The nanobody covers a mostly helical patch on a DUF2267 domain-containing protein from Thermodesulfobacteriota. A little strand and some loops complete the surface, which mixes acidic and polar side chains with aromatic ones. All structures and binding effects described here are computational predictions, with no experimental measurements behind them.

Target sequence: MSRQHSFTRIENDLLPAFRLKLGLAESTEDVRKFFGYAMADLLSKVFEGRFPAAYEDLTLAPVDDKGFAASTRLQEFPEFEAMWTASDLSAIIGRFAGVAVNRYRHLEKNPDKTESKMYPTPDRVGQGRQP

Starting nanobody: QVQLVESGGGLVQPGGSLRLSCAASGFTFSKYFMTWVRQAPGKGPEWIATISSRSYEAYDDSTKGRFTISRDNAKNTLYLQMTSLKPEDTALYYCAKLKRFFNPLGVDGIDYRGPGTQVTVSS

In silico complex, binder last:
């Protein structure tokens, strides 16, 4: 049997919070970190803990066509290849990467300056304000 | 340098069977996902099935249960076993090599494709 699941329920649970966290990013490095942690959370939920996902297992690759790279240990995990082939996991990861790449490119092109310095400085993206 | 050459097409009656083959060269076949796609005259390409490096399979719903994708990594050959063929299966069938880690469901991840082999289902 080749097709198993749709993971859209997990996507729906995670993507809104991820979009909010990306909006709080102050740098392209923040975007990379937020992506890695969101993907580790996604992988943990998809595989129900059978893969000890870490933030390094899916990393943002903004110049790549697909927007991300997979670690060797993830590539060698047979259930990842099975789900990649027979579920919507690849499409879901692609959507998270697309949102993150868009934010990444925005931060690259829009350095912090101009009229925002004519007003009281807003609170910075809060360390410790995130769960 | 990538080469994909399909064979095994032909004319067959409704309800019949065919086995398509795709001979691959110019890349490390065993490391890539491979796909069958078909295209009928006047229509866009239609994804049929994908097989992973470890032979996990995925199928479009329209051919599920009738078509079986397989691979022989020792012979660098991809196969499509077709059964219970219908006139609407008439199309040019081609195999394709996928880009690594692109979405394997559909045609967006195709890196290279062969010229195809014609399958005609007619009474």
């Amino acid at each position: 049997m080749s097709r198993q699941h749709s993971f859209t329920r997990i996507e729906n649970d995670l993507l809104p919070a991820f979009r909010l966290k990306l909006g709080l990013a102050e740098s392209t490095e923040d975007v990379r970190k937020f992506f890695g942690y969101a993907m580790a959370d996604l992988l943990s939920k998809v595989f129900e803990g059978r893969f000890p996902a870490a933030y390094e297992d899916l990393t943002l690759a903004p110049v790549d066509d697909k927007g991300f790279a997979a670690s060797t240990r993830l590539q060698e995990f047979p259930e990842f290849e099975a789900m990649w082939t027979a579920s919507d996991l690849s499409a879901i990861i692609g959507r998270f990467a697309g949102v993150a790449v868009n934010r990444y490119r925005h931060l690259e092109k829009n350095p912090d300056k101009t009229e925002s310095k004519m007003y009281p400085t807003p609170d910075r993206v809060g360390q410790g304000r995130q769960p | 340098q990538v080469q994909l050459v399909e064979s095994g097409g032909g004319l067959v009656q409704p309800g019949g069977s065919l086995r398509l083959s795709c001979a691959a060269s110019g890349f490390t076949f065993s490391k890539y996902f491979m796909t069958w796609v078909r295209q009928a005259p006047g229509k866009g390409p239609e994804w049929i099935a994908t097989i992973s490096s470890r032979s996990y399979e995925a199928y479009d719903d329209s051919t599920k249960g009738r078509f079986t994708i397989s691979r022989d990594n020792a012979k660098n050959t991809l196969y499509l076993q077709m059964t219970s063929l219908k006139p609407e299966d008439t199309a040019l069938y081609y195999c394709a090599k996928l880009k690594r880690f692109f979405n394997p469901l559909g045609v967006d991840g195709i890196d290279y494709r062969g010229p195809g082999t014609q399958v005609t289902v007619s009474s």

Numbering runs sequentially along each chain rather than following an antibody scheme. At the start, F33 in the binder's CDR1 lies against target E81, W84 and T85. In CDR2, S52, S53 and R54 all hydrogen bond to target E81, while Y56 and A58 rest on target T85. CDR3 reaches target D65, K66, Q75, W84 and S90. Each mutant is made from the running best and compared with it.

The first mutant, R100P in CDR3, is predicted to strengthen binding. The arginine hydrogen bonds to target Q75, whereas proline only grazes target K66, so the contacts don't explain the gain. Proline restricts the backbone and may help hold the loop in a useful shape. R100P is carried forward.

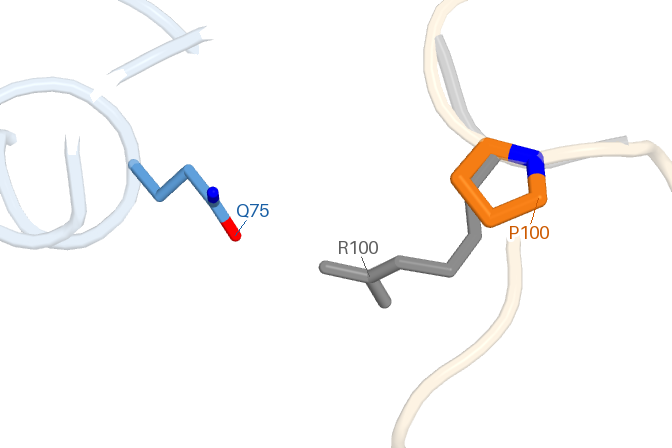
R100P beside target Q75, with the old side chain in gray, the new one in orange and target residues in blue. In every panel, a dashed line is a polar contact in that particular model; the text goes by what most predictions agree on, which may be fewer bonds.

With F33R in CDR1, computed binding goes down sharply. The phenylalanine sits against target E81 and W84, and the arginine mutant cannot be placed reliably on the target. A flexible, charged side chain is probably a poor replacement for a flat nonpolar ring next to tryptophan. F33 stays.

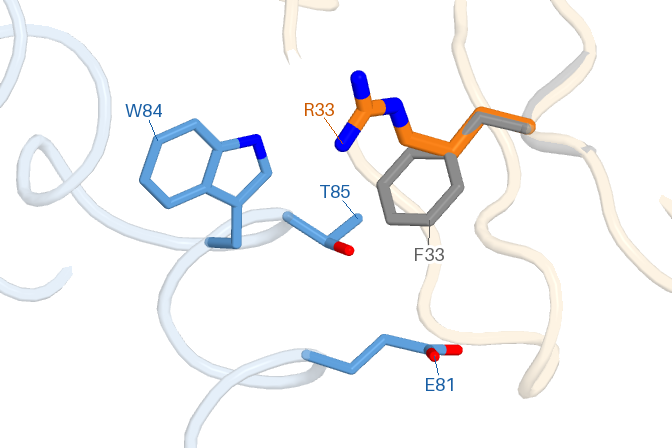
F33R overlaid on the earlier design's pose, with target E81, W84 and T85.

A58G in CDR2 is strongly disfavored by the calculation. Alanine rests on target T85, and without its methyl group no dependable binding pose emerges. The cost could come from lost packing, from glycine's extra backbone freedom, or from both. The running best keeps A58.

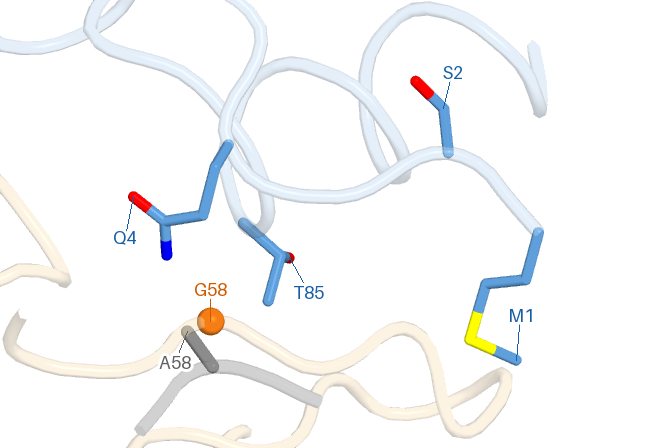
A58G with target M1, S2, Q4 and T85.

F101L in CDR3 is predicted to stabilize the complex substantially. The phenylalanine contacts target K66, F68, A70, Q75 and W84, and leucine keeps all of these while also reaching target F80. A plausible reading is that the branched aliphatic side chain fits this largely nonpolar pocket more comfortably than the phenyl ring. F101L joins R100P in the running best.

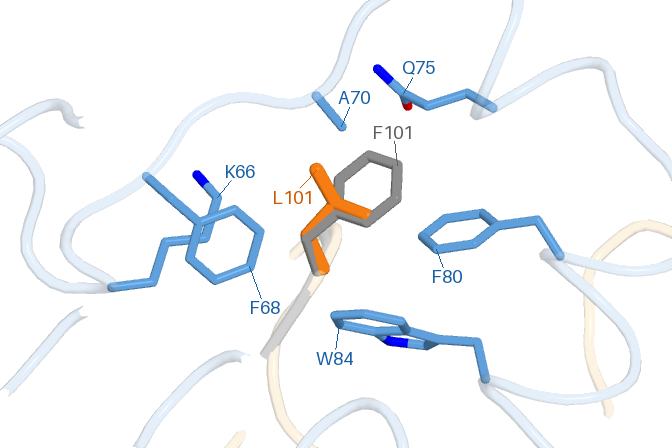
F101L among target K66, F68, A70, Q75, F80 and W84.

Combining K99M, P100L and L105P in CDR3 is predicted to weaken binding severely. In the running best these positions make only light contact: K99 with target D65, P100 with target K66, and L105 with target Q4, T85 and S87. The mutant has no trustworthy pose and is dropped. Removing one proline and adding another may reshape the loop, but that cannot be separated from losing the lysine's charge.

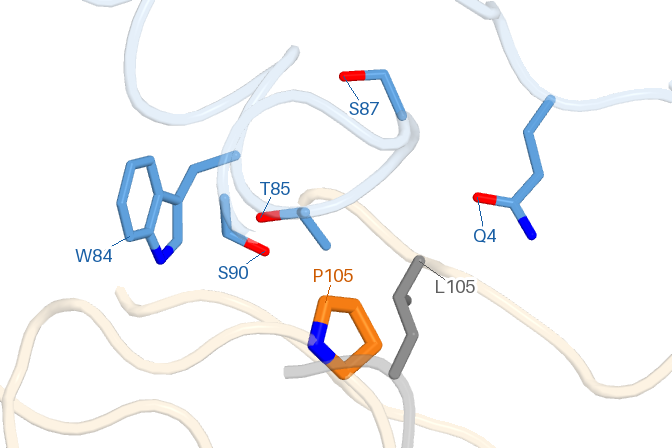
L105P superimposed on the earlier design's pose, near target Q4, W84, T85, S87 and S90.

For S53R in CDR2 with P100H and P104Q in CDR3, computed binding goes down steeply. R53 keeps the backbone hydrogen bond to target E81 and adds packing and a salt bridge there, plus a hydrogen bond to the target Q75 backbone. H100 hydrogen bonds to target D64 and lies against it and K66. However, the packing of P104 on target W84 gives way to glancing contacts from Q104.

The whole pose also shifts. Binder F33 and F102 pick up contacts, while binder S52, K64 and L101 lose their packing on target T85, S2 and K66, respectively. New polar bonds evidently don't guarantee a better design, though no single substitution can be blamed. The running best is unchanged.

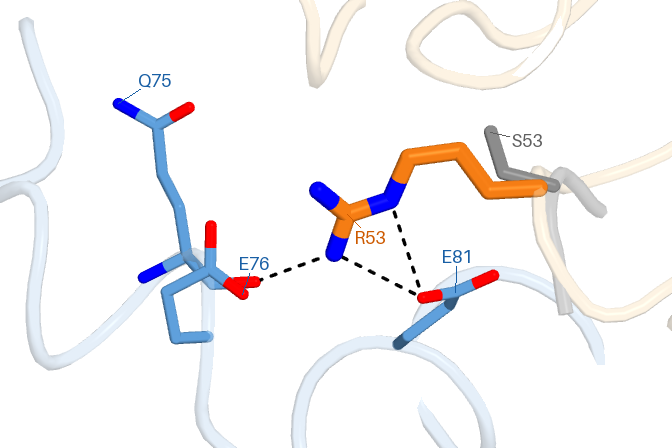
S53R with target Q75, E76 and E81.

S52D in CDR2 is predicted to destabilize the complex greatly. The serine hydrogen bonds to target E81 and fits against E81 and T85, while the aspartate mutant finds no convincing placement. The likely reason is that a hydroxyl donor has become a negative charge right beside the target's carboxylate. S52 is retained.

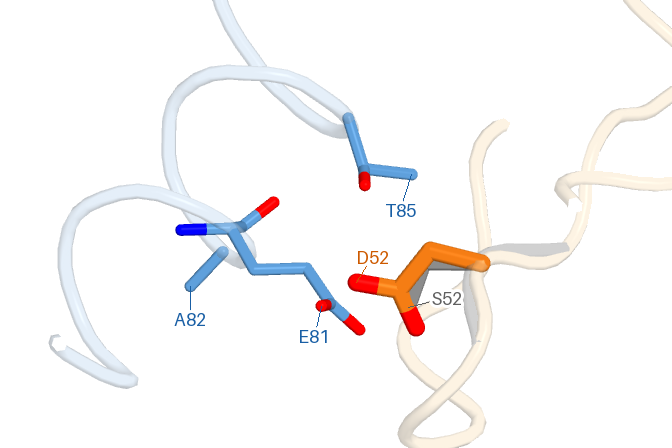
S52D laid onto the earlier design's pose, beside target E81, A82 and T85.

The calculation heavily disfavors S55Y and Y56A in CDR2 together with P104W in CDR3. Beforehand, S55 just brushes target E81, Y56 covers target E81, A82 and T85, and P104 sits on target W84. The mutant's pose is too uncertain to read, and it is set aside. Crowding by the two larger side chains is possible, as is lost packing at position 56.

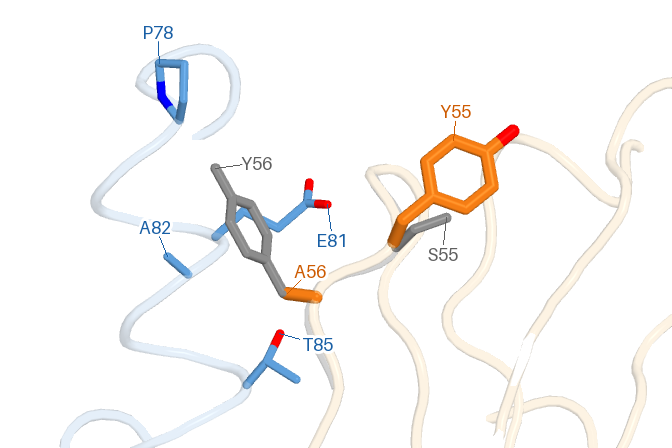
Y56A and S55Y overlaid on the earlier design's pose, with target P78, E81, A82 and T85.

R54G in CDR2 is predicted to weaken binding. Glycine preserves the backbone hydrogen bond to target E81, but loses the arginine's salt bridge and packing there, along with its hydrogen bond to the target E76 backbone. Binder S53 also changes how it hydrogen bonds to E81. This suggests that the long cationic side chain contributes beyond what the backbone supplies, and R54 stays.

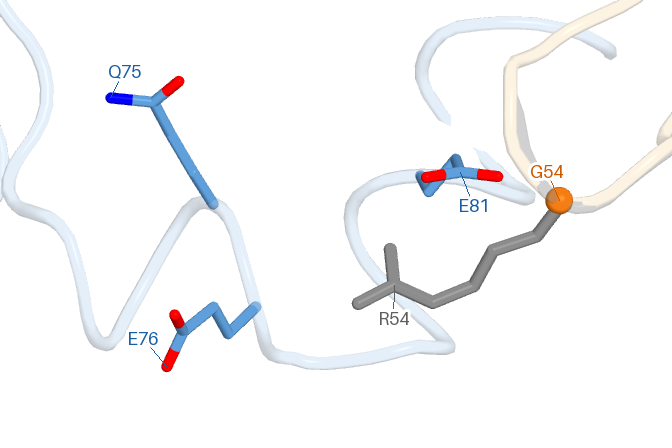
R54G next to target Q75, E76 and E81.

With S53R in CDR2 plus F102S and L105R in CDR3, computed binding goes up. R53 keeps its backbone bond to target E81, forms salt bridges with target E76 and E81, and hydrogen bonds to the target Q75 backbone. S102 gives up the phenylalanine's packing on target D65 and K66 but retains the backbone hydrogen bond to target W84. R105 settles against target Q4, which leucine only skimmed.

Extra positive charge facing the two glutamates is an attractive explanation, but S53R is not tested alone and also appears in the disfavored mutant with P100H and P104Q. The credit belongs to the set, and all three substitutions enter the running best.

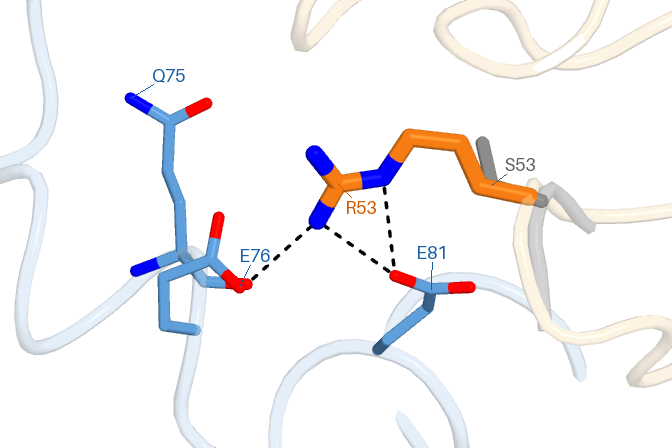
S53R facing target Q75, E76 and E81.

F33L, Y56V and N103P, one in each CDR, are together predicted to destabilize the complex. L33 makes only faint contact with target W84 and T85, where phenylalanine packed against E81 and W84. V56 keeps target A82 and T85 but loses E81, and P103 gives up the hydrogen bond to target S90. Any of these losses could contribute, and none of the substitutions is kept.

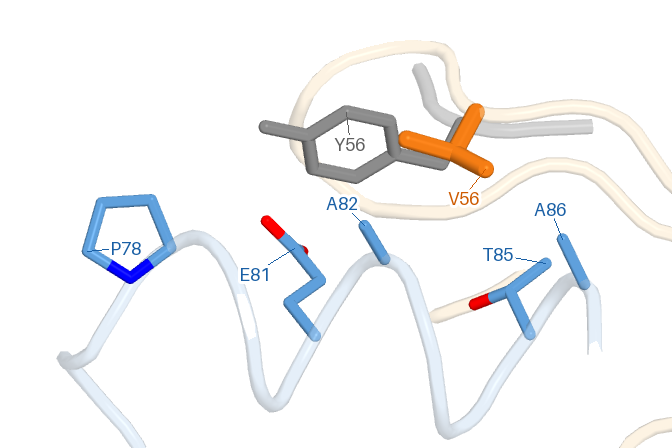
Y56V with target P78, E81, A82, T85 and A86.

Y56N in CDR2 with L98R and N103E in CDR3 is disfavored by the calculation. N56 holds target A82 and T85 but not E81, and position 98 has no persistent target contact before or after. E103 retains the hydrogen bond to target S90, packs against it and adds a bond to the target A91 backbone, while binder L101 loses target F68. The new charges may disturb CDR3, although the contacts don't settle this. The running best stands.

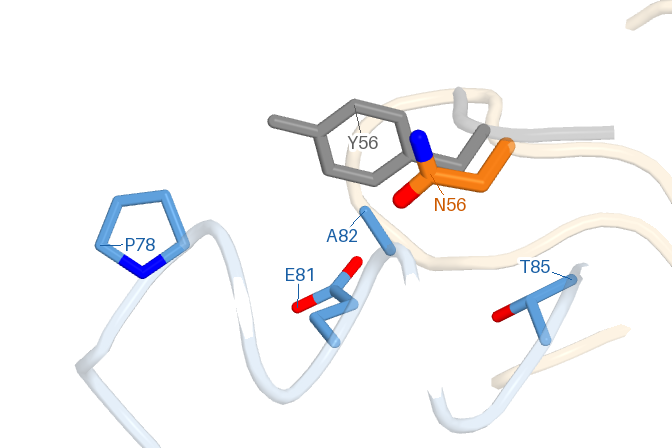
Y56N near target P78, E81, A82 and T85.

L101W in CDR3 leaves computed binding about the same. Tryptophan gives up leucine's contacts with target K66, F68 and A70, keeps Q75 and W84, and gains F80, E81 and a hydrogen bond to Q75. Binder R105 also picks up a bond to the target T85 backbone. It looks like an even trade, in which a large ring is accommodated through different contacts. Leucine stays.

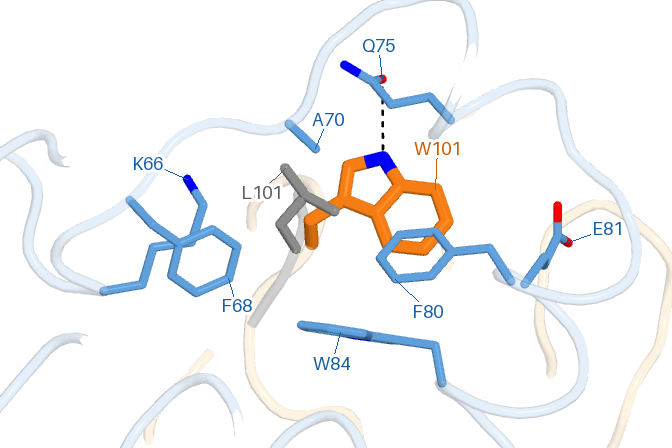
L101W among target K66, F68, A70, Q75, F80, E81 and W84.

Y56N on its own makes essentially no difference to predicted binding and is not adopted. Asparagine still lies against target A82 and T85 while losing E81, and binder K64 gains a contact with target M1. The tyrosine's reach to E81 therefore seems dispensable. This also points to L98R, N103E or the combination as the problem in the earlier mutant containing Y56N.

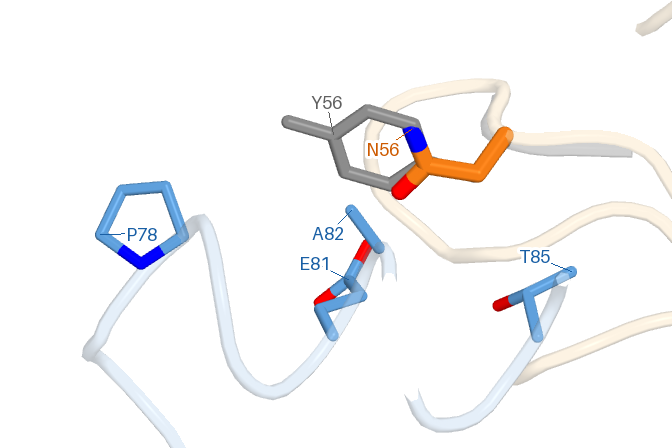
Y56N alongside target P78, E81, A82 and T85.

S52M and R54M in CDR2 with P104I in CDR3 are predicted to weaken binding drastically. The original side chains supply a hydrogen bond to target E81, salt bridges to target E76 and E81, and packing on target W84, respectively. No reliable pose is found for the mutant, which is discarded. Methionine cannot reproduce those polar interactions, a likely part of the cost, though losing the proline may matter too.

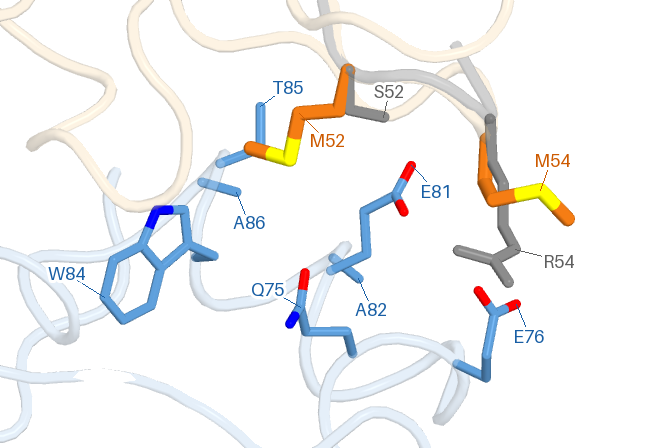
R54M and S52M placed on the earlier design's pose, with target Q75, E76, E81, A82, W84, T85 and A86.

With L101Y in CDR3, computed binding goes down a long way. Tyrosine keeps target K66, A70 and Q75 and hydrogen bonds to Q75, but loses leucine's contacts with target F68 and W84. Size alone cannot be the reason, since tryptophan is tolerated. Phenylalanine, leucine and tryptophan all touch W84, so losing that contact, or placing a hydroxyl in nonpolar surroundings, may be the cost. L101 remains.

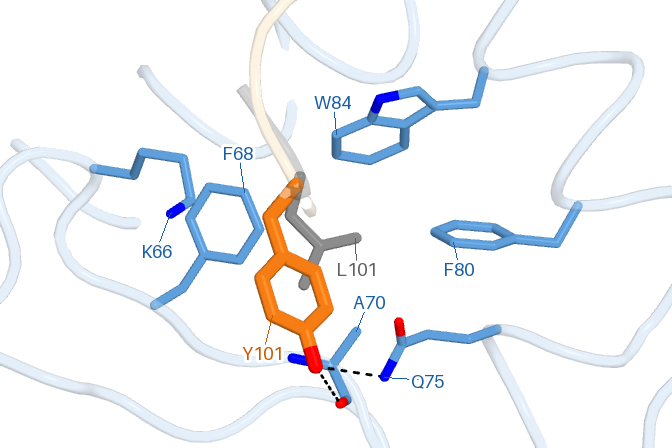
L101Y surrounded by target K66, F68, A70, Q75, F80 and W84.

Y56F in CDR2 is roughly neutral in the calculation. Phenylalanine covers target E81, A82 and T85 just as tyrosine does, which suggests that the hydroxyl adds little. The running best keeps Y56.

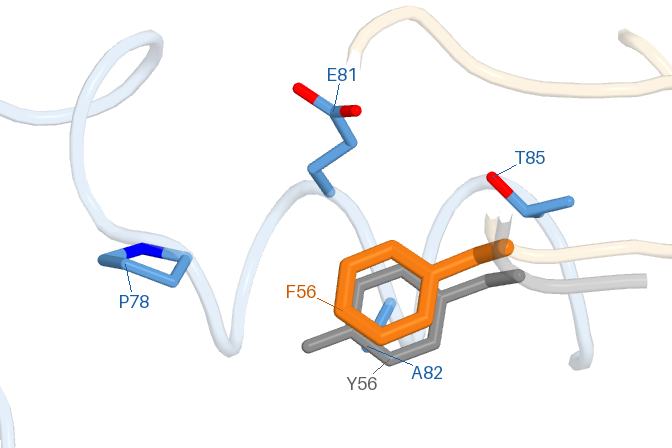
Y56F beside target P78, E81, A82 and T85.

The best design overall carries S53R, R100P, F101L, F102S and L105R. It is predicted to bind much more strongly than the start, and its interface is modelled with confidence.

Final nanobody: QVQLVESGGGLVQPGGSLRLSCAASGFTFSKYFMTWVRQAPGKGPEWIATISRRSYEAYDDSTKGRFTISRDNAKNTLYLQMTSLKPEDTALYYCAKLKPLSNPRGVDGIDYRGPGTQVTVSS

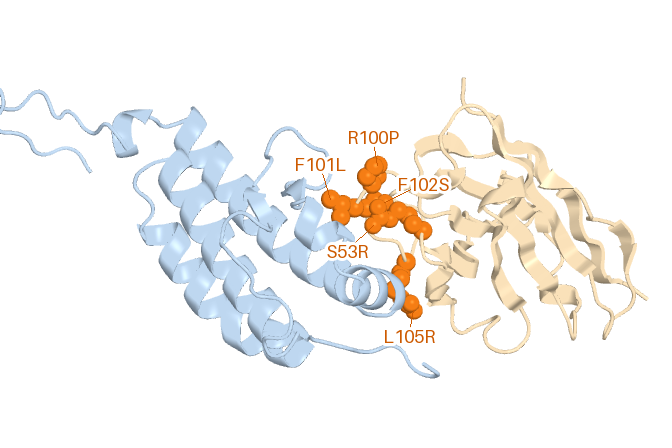
The whole final complex, with the target in pale blue, the binder in pale orange and the side chains that differ from the start as orange spheres.

Against this target, the predictions favor hydrogen bond donors and positive charge in CDR2, facing target E76 and E81. That means serine at binder position 52 and arginine at 54, with arginine at 53 supported only in combination with S102 and R105. Around target W84 and T85 they favor nonpolar packing from the binder: phenylalanine at 33, alanine at 58 and leucine at 101, where tryptophan does about as well.

In CDR3, proline is preferred to arginine at 100. The binder's P104 on target W84, N103 on target S90 and K99 on target D65 are sensible to keep, although they are only ever changed alongside other residues. Binder position 102 bonds to W84 through its backbone with either side chain tried, and position 56 accepts tyrosine, phenylalanine or asparagine, all of which cover target A82 and T85.

The predictions argue against aspartate at binder position 52, arginine at 33, glycine at 54 or 58, and tyrosine at 101. Every combination that replaces P100 or P104 is also strongly disfavored, even the one that gains new hydrogen bonds and a salt bridge.